User: The target is the regulatory protein RecX from Mycobacterium ulcerans.

Target sequence: MTVSFPPPSTSEPSREEQARALCLRLLTARSRTRAELAGQLAKRGYPEDVGDRVLDRLTAVGLVDDADFAADWVQSRRANAGKSRRALAAELQAKGVDQDVIGTALAGLDAGAERGRAEQLVRTKLRREKLTEDDARVTRRLVAMLARRGYSQTVACEVVIAELAAERDRRRV

Starting minibinder: GEEGELSEEEREEEEEEREAEIDKMRILVKYDKKRLTRLIDYYEAAGDDLKEDQKILADLRQMLKNFIEKYGWLFQ

Modelled complex:
């Protein structure tokens, strides 16, 4: 019965019980990632196998849910802010999300879809642009916009140059 | 382009940054609300009458109430 509450201790709490109590106390104070909790357990000298059993249980009951957080983060930041895969990974790393969880959350994003997203962002901006100013100014602004979203300089420049040319052609016809 | 051009381009950048910050706030607030709710569920499911557990549960319930009052507008 791996999902039941532990029985009351009749003597000293086990190492596992002590590790769980620490994690619950930390979670009461504020949100923590699995990696943050693992670091606190390691700092206190708990063996990795003990810590993993505790963290797996807390994950199973939903008190630690980095995968759900990361999935929501990727979906929202991709859809609403147009962040590149690299930027999404960096943001999740800053939140202390483990690399395996980040990799799973980013699964399904590919290089073709990433360039396509950058193209759509630029097209949306260009459709509202008056284009009364020189192309160098518009290009610098749009490249900077893509850079803030984590696209490489090479991708950003290529996309903006191509999309600006395409938009000018569309307006002539 | 110097100060005479700050209106439209700089306005767009500021709005973009504000929208991105609100988006990040919504995600974090959703995650924190889930945390408080799940902690309450955990202590309620324990069902014991230990005074320490009852105090923690009462504190968590108050924290959730305060959290909803402070951040509830983000979900409307």
């Amino acid at each position: 019965m791996t999902v039941s509450f532990p029985p009351p201790s009749t003597s000293e709490p086990s190492r596992e019980e002590q590790a769980r109590a620490l994690c619950l106390r930390l979670l009461t104070a504020r949100s923590r990632t699995r990696a943050e909790l693992a670091g606190q357990l390691a700092k206190r000298g708990y063996p990795e196998d003990v810590g993993d059993r505790v963290l797996d249980r807390l994950t199973a009951v939903g008190l630690v849910d980095d995968a759900d957080f990361a999935a929501d983060w990727v979906q929202s930041r991709r859809a609403n802010a147009g962040k590149s895969r690299r930027a999404l990974a960096a943001e999740l790393q800053a939140k202390g999300v483990d690399q395996d969880v980040i990799g799973t959350a980013l699964a399904g994003l590919d290089a073709g879809a990433e360039r396509g997203r950058a193209e759509q962002l630029v097209r949306t901006k260009l459709r509202r642009e008056k284009l009364t100013e020189d192309d160098a100014r518009v290009t610098r602004r749009l490249v900077a916009m893509l850079a803030r979203r984590g696209y490489s300089q090479t991708v950003a420049c290529e996309v903006v140059i191509a999309e600006l040319a395409a938009e000018r052609d569309r307006r002539r016809v | 382009g110097e100060e005479g051009e700050l209106s439209e381009e700089e306005r767009e950048e500021e709005e973009e940054e504000r929208e991105a910050e609100i988006d990040k706030m919504r995600i974090l607030v959703k995650y924190d609300k889930k945390r408080l709710t799940r902690l309450i569920d955990y202590y309620e499911a324990a069902g014991d009458d230990l005074k320490e557990d009852q105090k923690i549960l009462a504190d968590l319930r108050q924290m959730l109430k305060n959290f909803i009052e402070k951040y509830g507008w983000l979900f409307q």

Model: All structures and binding outcomes here are computer predictions, not measurements.

User: Do D23H, K24A and Y31Q together improve binding, or are they a liability?

Model: They improve predicted binding, so this variant becomes the parent sequence. The binder shifts, and its His23 loses Asp23's links to target Ser76, Arg77 and Asn80. Ala24 rests against target Ala79 and Asn80, whereas Lys24 sat near target Arg77, a likely repulsion. Gln31 trades tyrosine's packing against target Ser31 and Phe69 for a hydrogen bond to the target's Asp72 backbone. No single edit can take the credit.

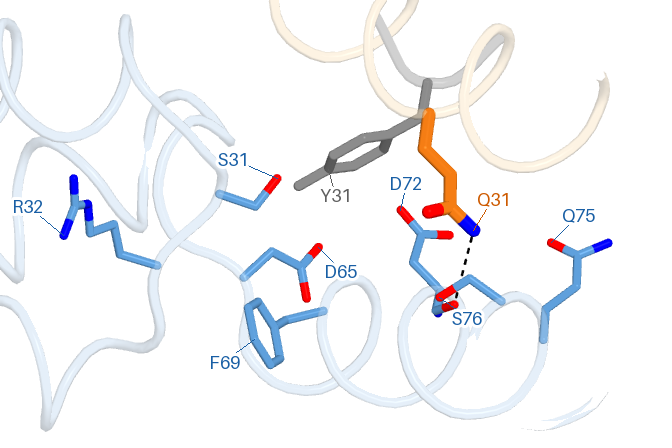
Y31Q near target Ser31, Phe69 and Asp72, with the old side chain gray, the new one orange and target residues blue. Here and below, any dashes link polar atoms that lie close in one sampled model; the description keeps to bonds found in a majority of the models.

User: After A24S and L60N, how well does this binder bind?

Model: Probably far less well than before. Binder Ser24 hydrogen-bonds to the backbone of target Ala79, and binder Asn60 to target Thr28, which leucine only grazed. These bonds may not repay the cost of pulling polar groups out of water.

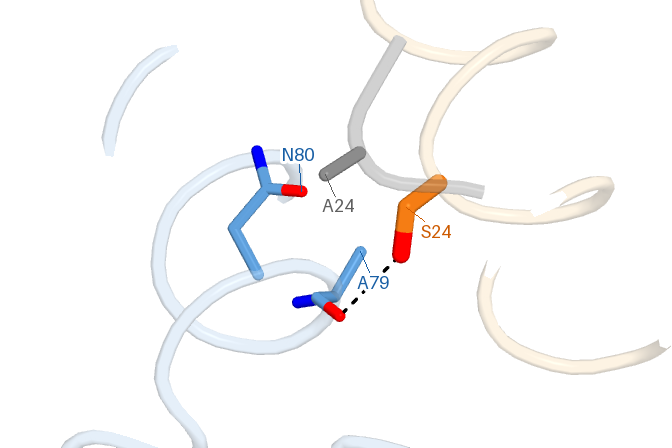
A24S beside target Ala79 and Asn80.

User: Can the variant with E16Y and K34H out-bind the parent sequence?

Model: No, it is predicted to fall far short. Binder Tyr16 touches target Thr124, replacing glutamate's salt bridge to target Arg149. His34 loses the lysine's bridges to target Asp68 and Asp72, plausibly because histidine is shorter and mostly uncharged.

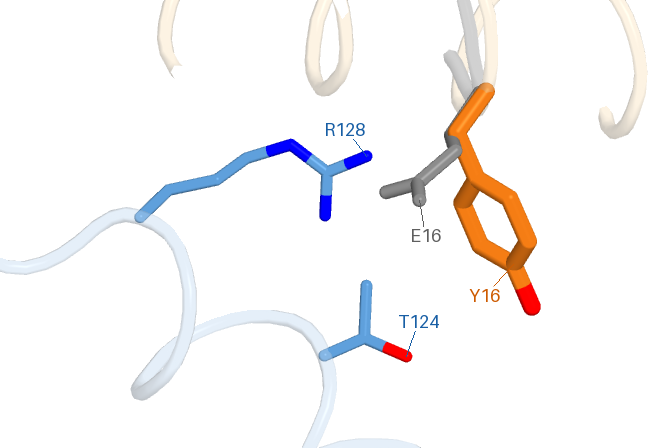
E16Y near target Thr124 and Arg128, with the old binder overlaid on the new pose.

User: Does pairing E16Y with L39Y help or hurt?

Model: It hurts predicted binding badly, leaving no reliable placement for the binder. In the parent sequence, Leu39 nestles against target Leu27, Thr28 and Leu63. Tyrosine may be too bulky there, though the binder also loses Glu16's charge again.

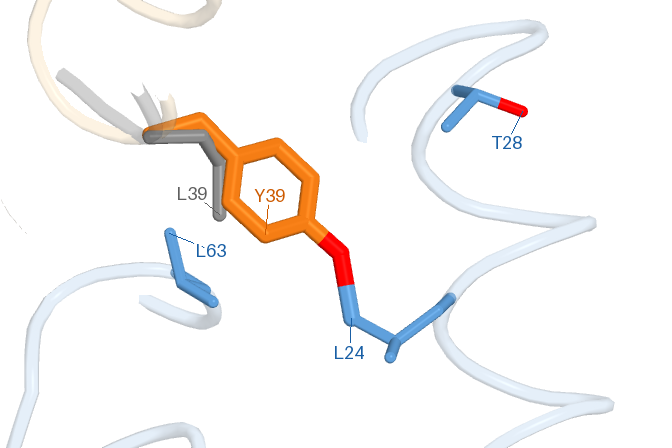
L39Y near target Leu24, Thr28 and Leu63, with the old binder overlaid on the new pose.

User: How well does it bind after A20E, A24K and Q31Y?

Model: Probably much less well. The pose shifts, and binder Glu20 bridges to target Arg77 where alanine had no stable contact, but the restored Lys24 brings positive charge near that same arginine. Binder Tyr31 returns to target Ser31 and Phe69, giving up the bond to target Asp72. The two reversions may outweigh the new bridge.

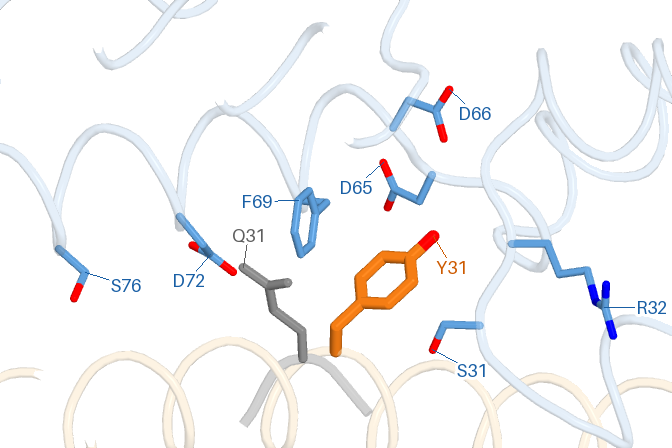
Q31Y among target Ser31, Phe69 and Asp72.

User: Can the R18E, R38K and F75L variant beat the parent sequence?

Model: No, the prediction is a tie, so the parent sequence stays. Binder Lys38 keeps arginine's salt bridge to target Asp68, while positions 18 and 75 make no lasting contact either way. Bridges from binder Glu9, Glu12 and Glu13 to target Arg141, Lys125 and Arg148 give way to other contacts, suggesting those pairings are replaceable.

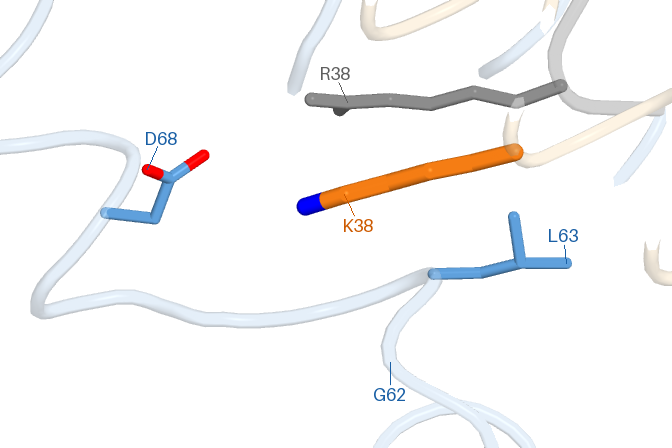
R38K beside target Gly62, Leu63 and Asp68.

User: Are Q31Y and K55Q an improvement or a liability?

Model: A large predicted liability. Binder Tyr31 still touches target Asp72 and hydrogen-bonds to target Gln75, but lacks glutamine's bond to the backbone. Binder position 55 has no stable contact before or after, so the bulky ring is the likelier cause.

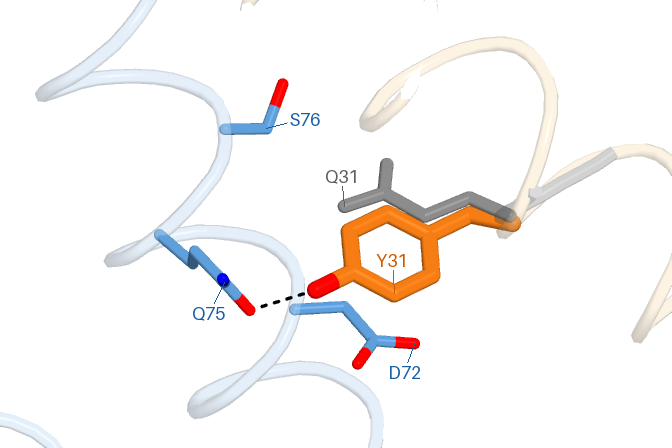
Q31Y near target Asp72, Gln75 and Ser76, with the old binder overlaid on the new pose.

User: After Q31F, R35A and L39A, how does binding fare?

Model: Probably far worse, and no dependable pose emerges. The parent sequence's Arg35 hydrogen-bonds to the backbone of target Leu27 and Thr28 and lies against target Arg30 and Ser31. Alanine cannot supply those bonds, and the other edits remove the binder's Gln31 amide and most of its Leu39 side chain.

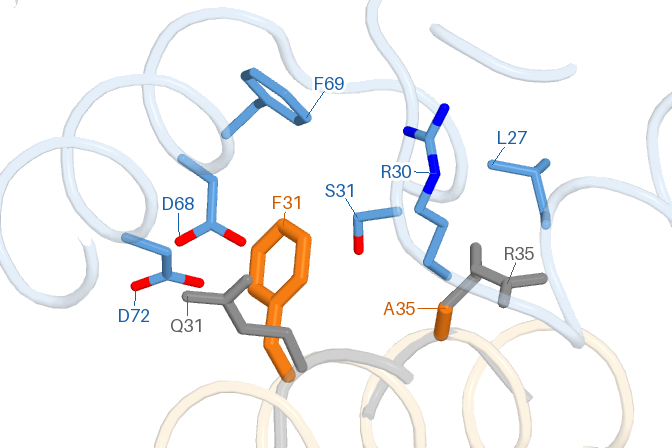
R35A and Q31F near target Leu27, Arg30, Ser31 and Asp72, with the old binder overlaid on the new pose.

User: Can the V29A, Q31I and W73P variant out-bind the parent sequence?

Model: No, it is predicted to tie and is not kept. Binder Ile31 retains the packing against target Asp72 without the hydrogen bond, while positions 29 and 73 have no steady partners. That bond therefore seems dispensable, and tyrosine's trouble at binder position 31 may be its shape.

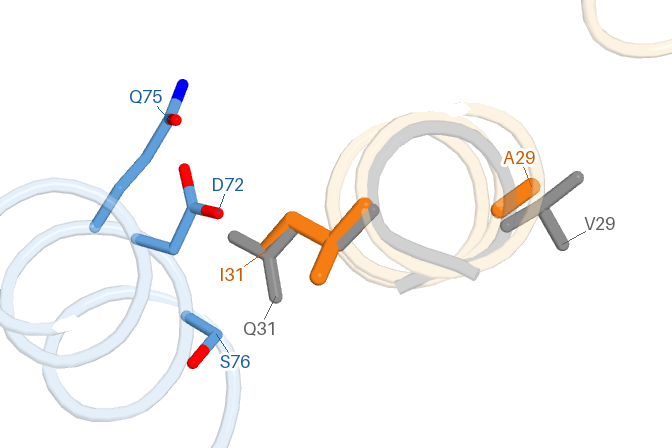
Q31I and V29A with target Asp72, Gln75 and Ser76.

User: Do Q31M, R35A and L50S strengthen binding or weaken it?

Model: They greatly weaken predicted binding, and the binder's placement becomes uncertain. Its Leu50 has no stable contact in the parent sequence, and position 31 tolerates isoleucine, so suspicion falls on losing Arg35's hold on the target backbone. This variant does not isolate that edit, however.

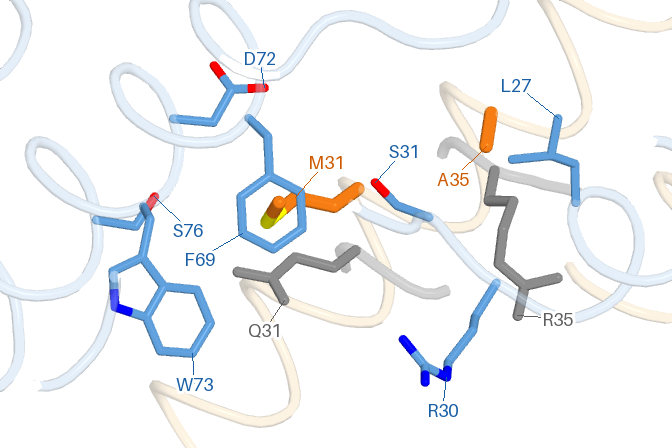
R35A and Q31M near target Leu27, Arg30, Ser31 and Asp72.

User: With R38K and A45S, how well does it bind?

Model: Probably about as well as before, and the parent sequence stands. Binder Lys38 again preserves the bridge to target Asp68, suggesting either positive side chain serves. Neither alanine nor serine at binder position 45 engages the target consistently.

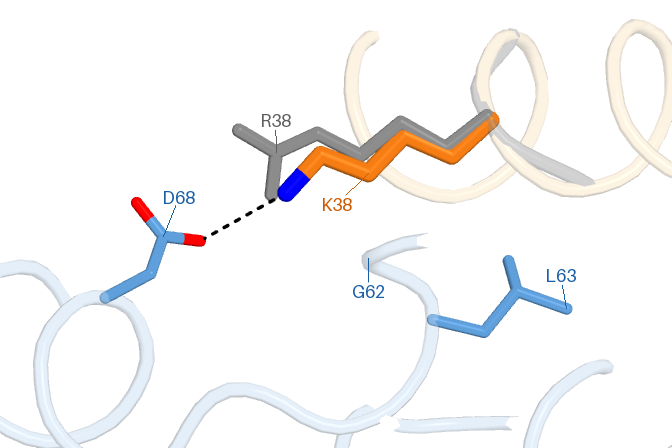
R38K near target Gly62, Leu63 and Asp68, with the old binder overlaid on the new pose.

User: Can the E16W, K34R and R35D variant outdo the parent sequence?

Model: No, it is predicted to fall far short, with no trustworthy pose to read contacts from. Binder Arg34 keeps its charge, but Trp16 cannot form glutamate's bridge to target Arg149. Binder Asp35 is short and negative, a poor match for the backbone oxygens that arginine presumably bonds to.

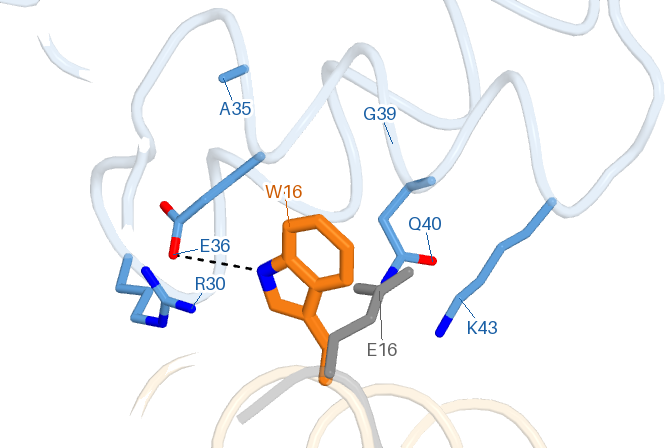
E16W near target Arg30, Glu36, Gln40 and Lys43, with the old binder overlaid on the new pose.

User: Do I27Y, R35S and L39I improve binding, or are they a liability?

Model: They are a severe predicted liability, and the binder finds no convincing position. Its Ser35 lacks arginine's reach. The other edits may disturb how binder position 27 fits target Gln75 and Ser76, and how position 39 fits target Leu27 and Leu63.

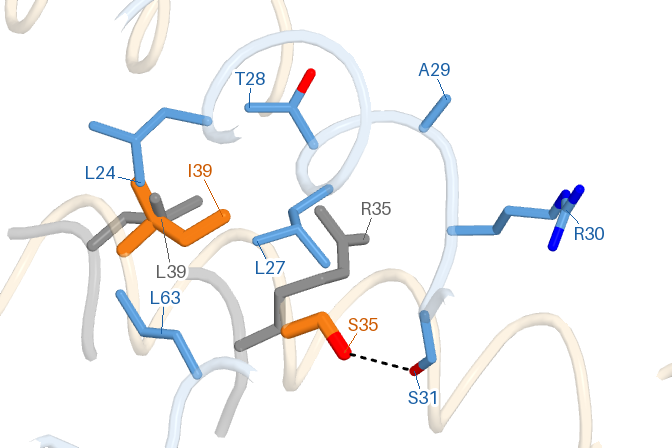
L39I and R35S among target Leu27, Thr28, Arg30, Ser31 and Leu63.

User: After A24L, L28H and R35F, how well does it bind?

Model: Probably less well. In a shifted pose, binder Leu24 touches target Asn80 but loses Ala79, and binder His28 swaps packing against target Asn80 for a hydrogen bond to target Ser76. Binder Phe35 lies against target Leu27, Arg30, Ser31 and Leu63, which may partly offset losing arginine's hydrogen bonds.

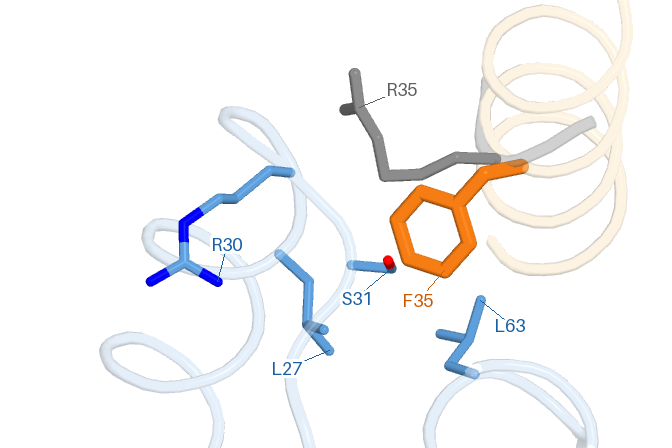
R35F near target Leu27, Arg30, Ser31 and Leu63, with the old binder overlaid on the new pose.

User: Can the D41N and Y43L variant out-bind the parent sequence?

Model: Yes, it is predicted to, and it becomes the parent sequence. Binder position 41 has no stable contact either way, and Leu43 only brushes target Arg20 and Leu24, where tyrosine packed against the latter. As the pose shifts, binder Tyr42 gains a hydrogen bond to target Arg20, Ala24 a backbone hydrogen bond to target Asn80, and Glu13 a bridge to target Arg127. The benefit may come indirectly from this reseating.

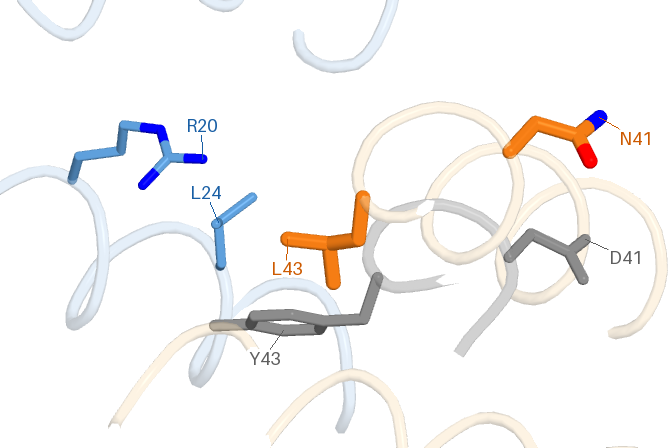
Y43L and D41N with target Arg20 and Leu24.

User: Do E21R, R38K and F67L help binding or hinder it?

Model: They slightly improve predicted binding and are carried forward. Binder Lys38 keeps the bridge to target Asp68, and positions 21 and 67 have no steady partners before or after. The contacts do not explain the gain, and the earlier variants carrying R38K only tie.

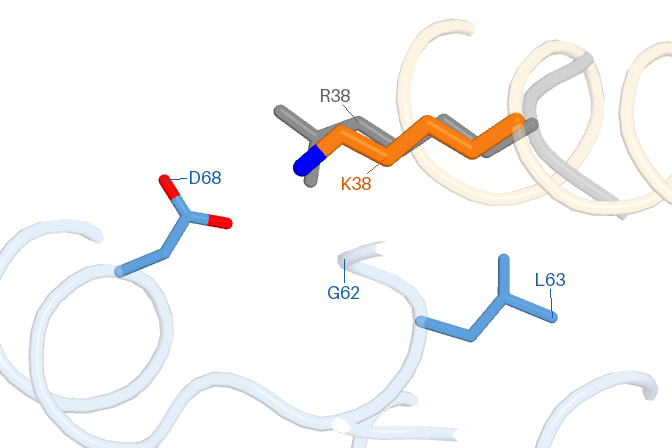
R38K alongside target Gly62, Leu63 and Asp68.

User: Which design is best overall?

Model: The one carrying E21R, D23H, K24A, Y31Q, R38K, D41N, Y43L and F67L. It has a confidently modelled interface and is predicted to bind far better than the start.

Its sequence: GEEGELSEEEREEEEEEREARIHAMRILVKQDKKRLTKLINYLEAAGDDLKEDQKILADLRQMLKNLIEKYGWLFQ

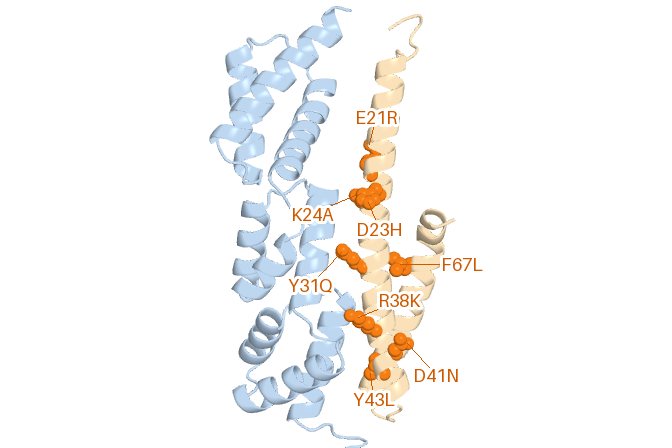
The whole final complex, with the target pale blue, the binder pale orange and side chains that differ from the start as orange spheres.

User: What does this target want from a binder?

Model: The predictions favor an interface led by the binder's first helix, with Arg35 bonding to the backbone of target Leu27 and Thr28. Every variant replacing that arginine fares worse, though always alongside other edits. They also favor Lys34 facing target Asp68 and Asp72, with lysine or arginine at binder position 38.

For packing, they favor binder Leu39 and Tyr42 over the hydrophobic patch around target Leu63, Ile27 against target Gln75 and Ser76, a small Ala24 by target Ala79 and Asn80, and glutamine or isoleucine at 31 against target Asp72. In the best design, binder Glu13 and Glu17 also meet target Arg127, while acidic residues in the loop and second helix pair with target Arg20 and Arg25, though no edit tests these.

Judging from combined edits, the predictions disfavor binders with an aromatic ring at 16 or 31, lysine at 24, histidine at 34, replacements for Leu39, or polar residues at both 24 and 60.